The target was a putative bacterial transcriptional regulator, or possibly one domain of it.

Target sequence: MNIEKIRKRYIPMSETMFYILFSLQEERHGYAIMQYVRKLTKERIILGAGTIYQSLGKLESDGLIIHVKEIDRKKIYAITDTGEQILLEEAQRIKEIYHIVEGLL

Starting minibinder sequence: NEENETPEEKRERQVRRVLMYGLKKLVDKVYENDKLSPAQRAKRLSIIARLMMAVEERYGPSDDEDDDMDEDSFLDAIDFLAAQ

Predicted complex (target, then binder):
Amino acid sequence: MNIEKIRKRYIPMSETMFYILFSLQEERHGYAIMQYVRKLTKERIILGAGTIYQSLGKLESDGLIIHVKEIDRKKIYAITDTGEQILLEEAQRIKEIYHIVEGLL
Amino acid sequence: NEENETPEEKRERQVRRVLMYGLKKLVDKVYENDKLSPAQRAKRLSIIARLMMAVEERYGPSDDEDDDMDEDSFLDAIDFLAAQ
């Protein structure tokens, strides 16, 4: 899939998808993703196993993450170069929004 | 948590654990099937994920004990439920 189709599909990104993709800048298994996002968001976002596996399937199918290996029956995932590019583009979109609303804060 | 658990809460936790173990085994089978395209894998994972969501909605969220469940723990949970 070319990058323009991926941009259209993923930008703007849902908050759930953003944090899952963000967490996979390091290799993680599914439950570790939940723990990381929970801590990062100070308990605001607690991802269930179903949400995680649905997101992982979509991200892998579109080439934003890969299944790297399996350790102790846990499937390990990591972000790809394409995923990293899309993550950074979405982060830039969010930065632009922040600057617009900054005065309200 | 488990220490102040009612009998019904304990039963529902074990039902959740048993169901999630089975669903995780189905995830394993999806990854073991090297004949699946990425789109086919995602579709099968989506179906399993929706079942996981239903289990979590009915019986509560999974925890790290559920993530570490092995066959012996699964059989212990089955034995507990059978005795109910």

All structures and binding changes here were computed by a model, not observed.

The first variant was A49Y+D64Y+D67Y. Predicted verdict: a loss against the starting template. Binder A49, in helix 2, had nestled against target G50, Y53 and Q54, while binder loop residues D64 and D67 had rested on target Y31, with D67 also forming a salt bridge to target K74. The variant could not be placed reliably, perhaps because three bulky rings were too much to fit.

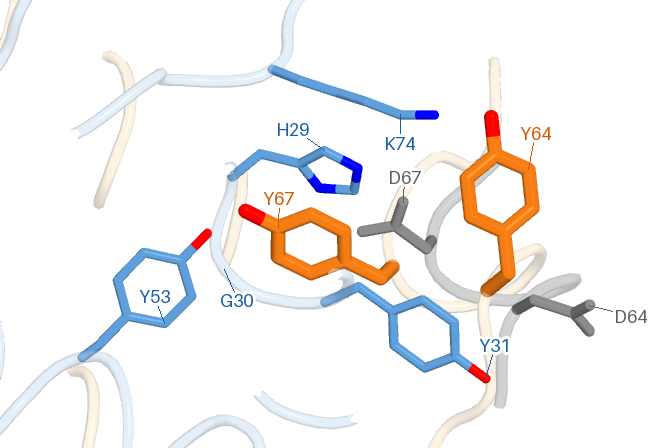
D67Y and D64Y overlaid on the template's pose near target Y31 and K74, with old side chains gray, new ones orange and target residues blue. The close-ups each come from a single predicted structure, whose polar contacts are dashed; the text counts only contacts that most of the models share.

Next came S46A+E56D. Relative to the template, predicted affinity was lowered. In helix 2, binder E56 had hydrogen-bonded to the backbone of target A49 and G50; aspartate, one carbon shorter, only grazed target G48 and A49, suggesting that reach mattered. Binder position 46 lost a faint contact with target Q54. The polar links from binder Y31 to target E60 and binder D67 to target K74 also disappeared.

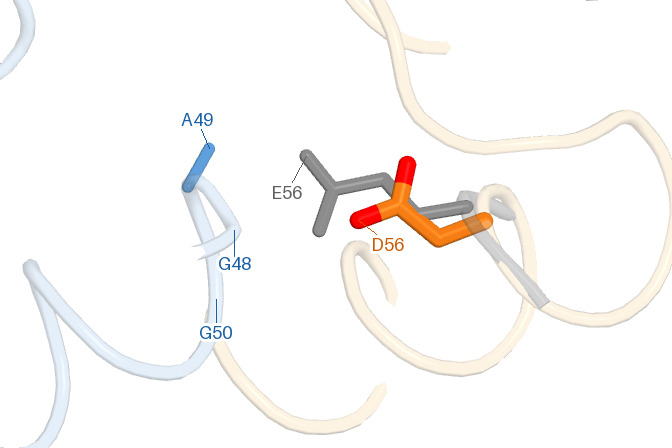
E56D beside target G48, A49 and G50.

With D67E+S73A, the template was outperformed in predicted binding. Binder E67 still lay against target Y31 but lacked the salt bridge to target K74, and position 73, in helix 3, made no lasting contact either way. The contacts did not explain the gain. This variant became the template.

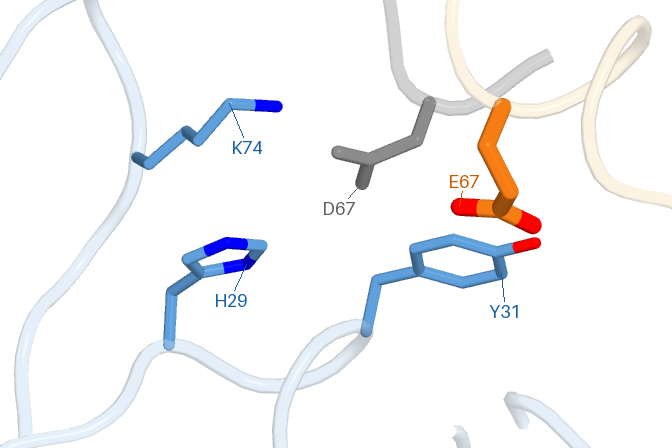
D67E near target H29, Y31 and K74.

The change Y31S+E67K was computed to be strongly destabilizing for binding. Binder Y31, in helix 1, had pressed against target H67, K75 and Y77 and hydrogen-bonded to the last. Serine could hardly fill that space, and E67K put a positive charge near target K74. Either may explain why no dependable complex emerged.

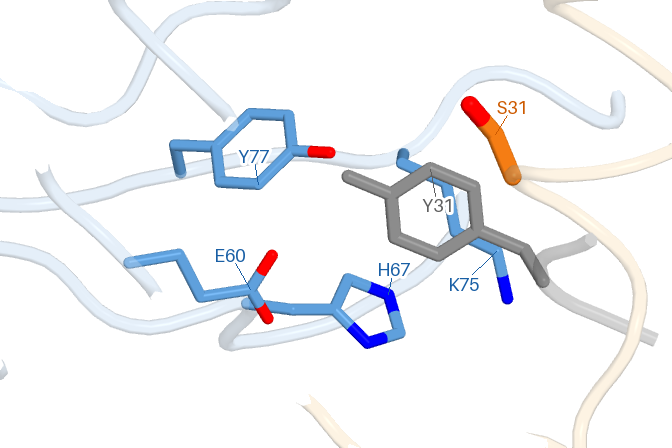
Y31S facing target E60, H67, K75 and Y77.

With M20L+A49V present, the binder's predicted hold loosened sharply. Binder M20, in helix 1, had only brushed target A49, whereas binder A49 sat close against the target helix at G50, Y53 and Q54. Branched valine probably crowded that spot, though the variant's placement was too uncertain to tell.

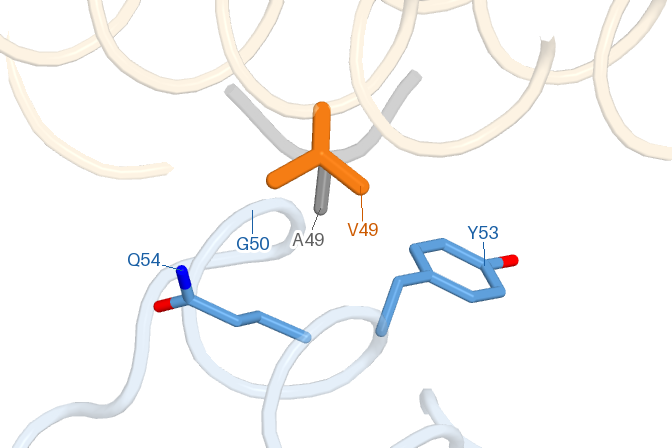
A49V against target G50, Y53 and Q54.

Once V27L+Y31H was made, the modelled grip was far looser than the template's, and no clear binding arrangement remained. Binder V27, in helix 1, had fitted against target Y53 and K75. Leucine may have been too long there, and histidine at 31 too short to replace the tyrosine's packing and its hydrogen bond to target Y77.

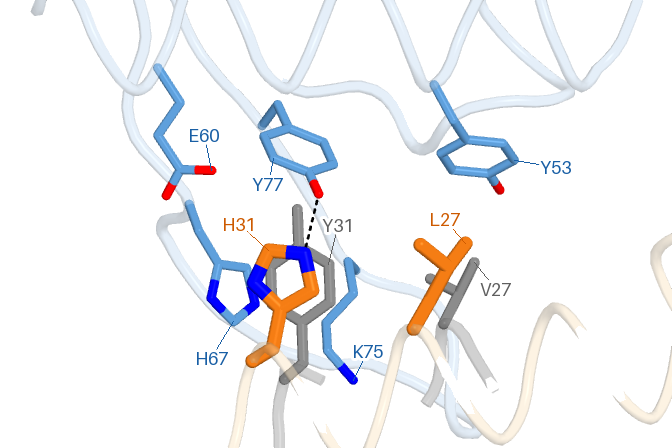
Y31H and V27L near target Y53, E60, H67, K75 and Y77.

For D64I+E67F, the predicted verdict was neutral. Binder I64 kept contact with target Y31 but lost both hydrogen bonds that D64 had made to it, while binder F67 lay against target Y31 and A49. Added nonpolar contact may have offset the lost polar bonds. The template was kept.

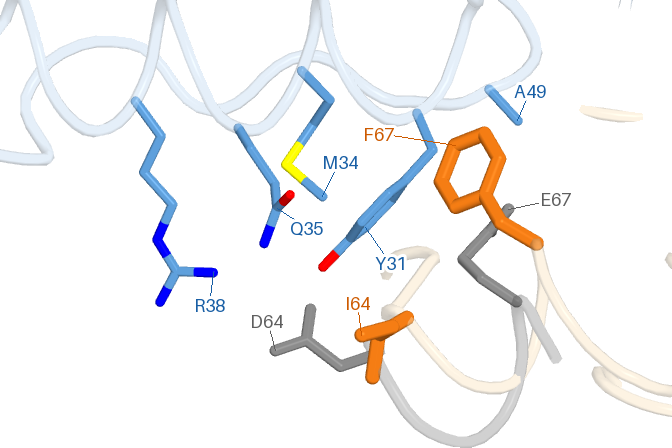
E67F and D64I near target Y31, M34, R38 and A49.

A49Q+E67L lowered predicted affinity greatly, leaving no trustworthy placement. Leucine replaced the binder glutamate beside target Y31, but nonpolar phenylalanine had been tolerated there. The likelier culprit was glutamine, another enlargement in the tight space facing target G50, Y53 and Q54.

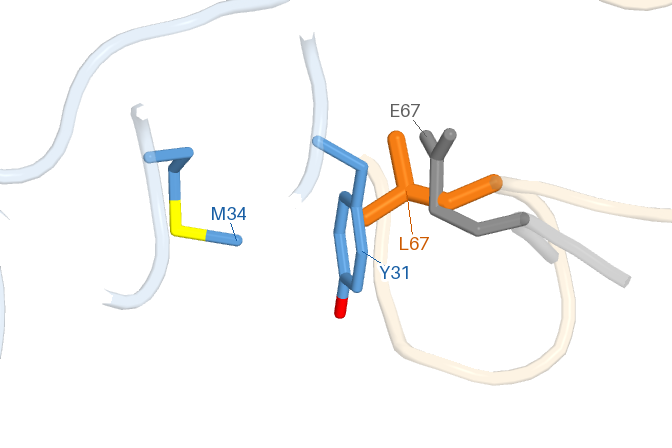
E67L overlaid on the template's pose beside target Y31 and M34.

Against A42V+D63E, the template was predicted to be much the better binder. Binder A42, in helix 2, had rested on target G57, and loop residue D63 had just reached target Y31. Glycine lets a neighboring helix approach closely, so valine may have forced the two apart, but the model could not settle on a complex.

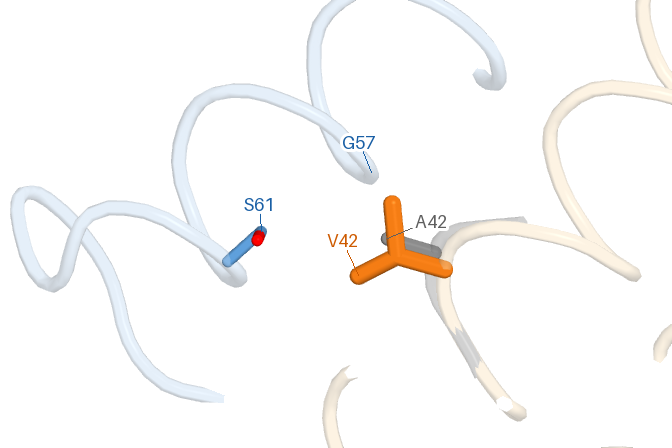
A42V opposite target G57 and S61.

The change M52R+E56R was strongly destabilizing for modelled binding, with no reliable fit. In helix 2, binder M52 had covered target A49, G50 and Y53, and binder E56 had accepted hydrogen bonds from the backbone at the start of that target helix. Such sites generally suit a negative charge, and two arginines probably disrupted both the bonding and the packing.

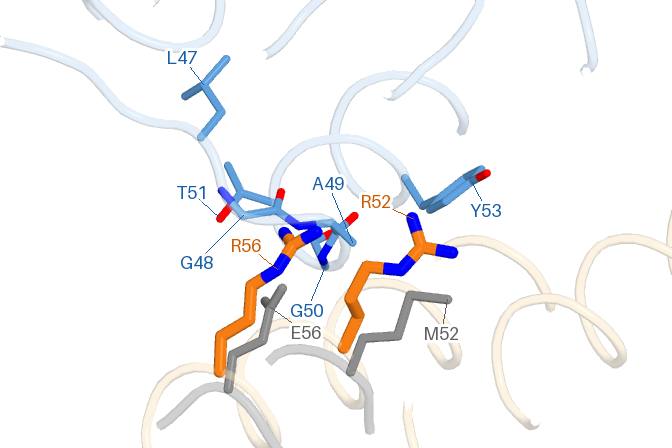
M52R and E56R overlaid on the template's pose near target G48, A49, G50 and Y53.

With M20S+S46A in place, the predicted hold loosened. Binder positions 20 and 46 lost their marginal contacts with target A49 and Q54, respectively. Backbone hydrogen bonds from binder E56 to target G50 and binder D64 to target Y31 vanished too, hinting at a small shift. Both variants carrying S46A had lost ground, though neither tested it alone.

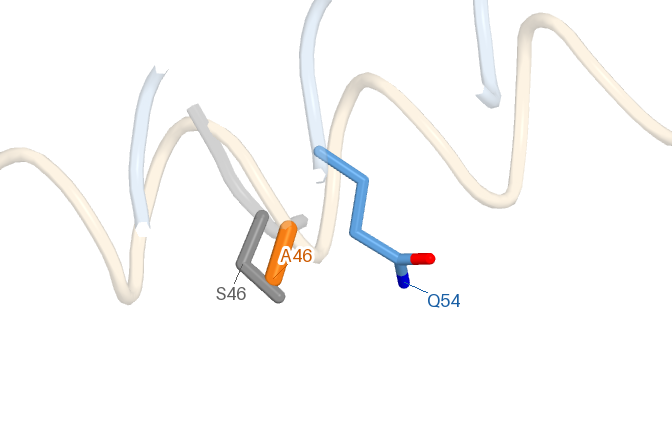
S46A beside target Q54.

After A49M+M53Q+E67S, the binder was expected to grip far more loosely, and its position became uncertain. Binder M53, in helix 2, had spread over target G50, T51 and Q54. Glutamine made that position polar, methionine enlarged position 49, and serine shortened the side chain resting on target Y31. Their effects could not be separated.

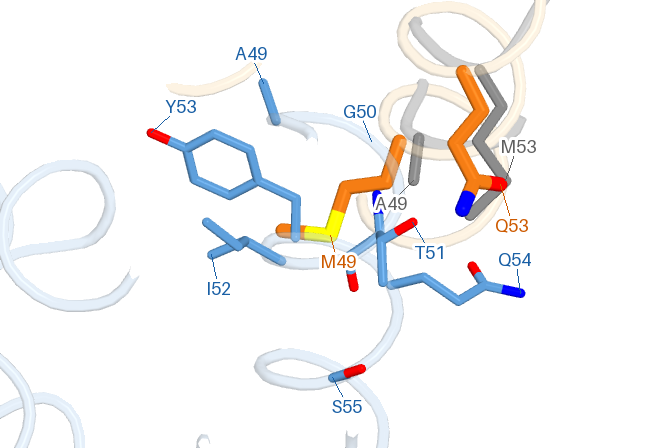
A49M and M53Q overlaid on the template's pose near target G50, T51, Y53 and Q54.

For A39E+D63P, the predicted verdict was a gain. Binder E39, in helix 2, skimmed target S61 as alanine had, while binder P63 traded a slight contact with target Y31 for packing on target M34. Salt bridges formed from binder D64 to target R38 and binder E67 to target K74, although binder V27 left target K75 and D64 lost its backbone hydrogen bond to target Y31. Proline may have reshaped the loop favorably. Both mutations entered the template.

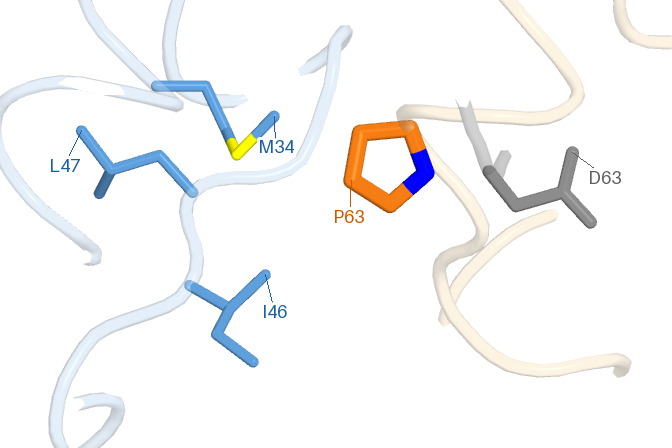
D63P near target M34, I46 and L47.

A49G+P63D lowered predicted affinity relative to this new template. Binder G49 kept only a light touch on target G50. Restoring binder D63 recovered D64's backbone hydrogen bond to target Y31, but gave up the packing on target M34 and D64's salt bridge to target R38. Either mutation could have been responsible.

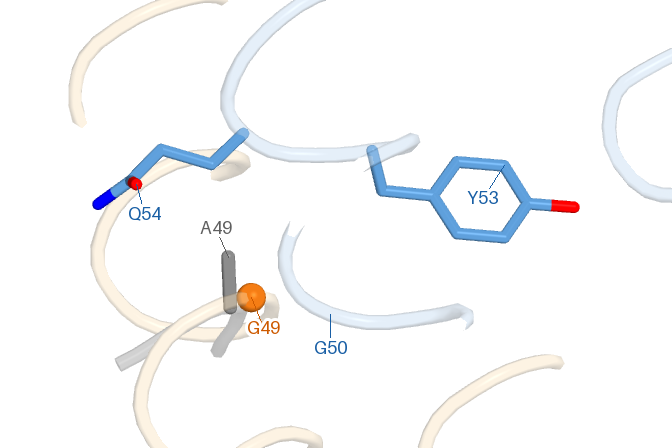
A49G opposite target G50, Y53 and Q54.

With A42G+A49G, the template was outperformed in modelled binding. Binder G42 lightly touched target G57, K58, E60 and S61, and binder G49 grazed target G50, Y53 and Q54. Binder L45 gained packing on target Y53 and L56, and binder Y31 regained its hydrogen bond to target E60, while binder P63 left target M34. Removing both methyl groups may have let helix 2 settle closer; A49G's effect evidently depended on its context or was outweighed by its partner's. Both glycines were carried forward.

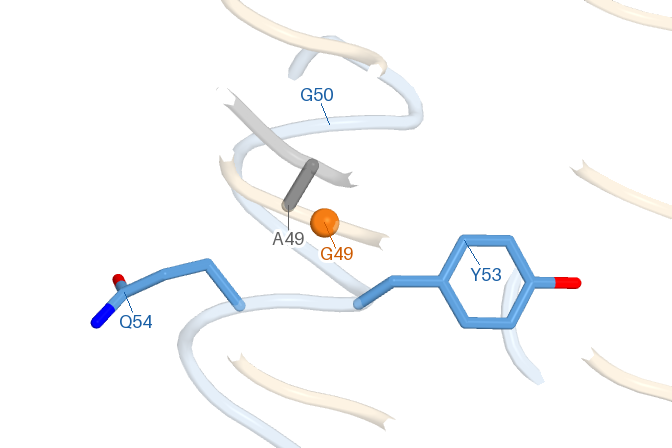
A49G facing target G50, Y53 and Q54.

The change G22R+L45V+R50K was computed to be stabilizing for binding. Binder position 22, in helix 1, stayed clear of the target. In helix 2, binder V45 kept contact with target Y53 and G57 but not L56, and binder K50 lay on target Q54 as arginine had. Binder S46 gained a hydrogen bond to the backbone of target Q54, possibly because the smaller valine allowed a closer fit. All three mutations were kept.

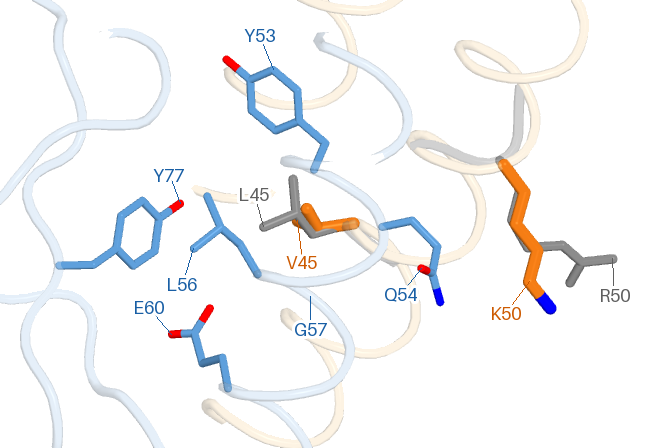
L45V and R50K near target Y53, Q54, L56 and G57.

That variant was the best overall, with a confidently modelled interface and far better predicted binding than the start. It carried G22R+A39E+A42G+L45V+A49G+R50K+D63P+D67E+S73A.

Final sequence: NEENETPEEKRERQVRRVLMYRLKKLVDKVYENDKLSPEQRGKRVSIIGKLMMAVEERYGPSPDEDEDMDEDAFLDAIDFLAAQ

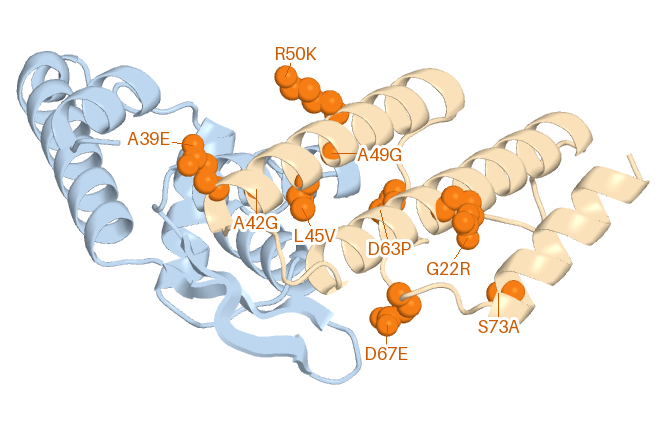
The final complex, with the target pale blue, the binder pale orange and side chains that differ from the start as orange spheres.

The predictions favored a binder helix lying close along the target helix that holds G50 and G57. That meant very small residues at binder 42 and 49, ideally paired glycines, with valine at 45, serine at 46 and methionines at 52 and 53. Glutamate at binder 56 reached the backbone of target A49 and G50. On helix 1, binder V27 met target Y53 and K75, and binder Y31 supplied a ring for packing and a hydroxyl for target E60 and Y77. Salt bridges from binder D28 to target R73 and K75, and binder R41 to target E60, completed the interface, though neither residue was mutated. The loop was more forgiving, with P63 and E67 each arriving in an improved variant.

Although mutations were never tested singly, the predictions argued against enlarging binder 42 or 49, replacing binder Y31 with smaller residues, shortening E56, or making 52 and 56 positive.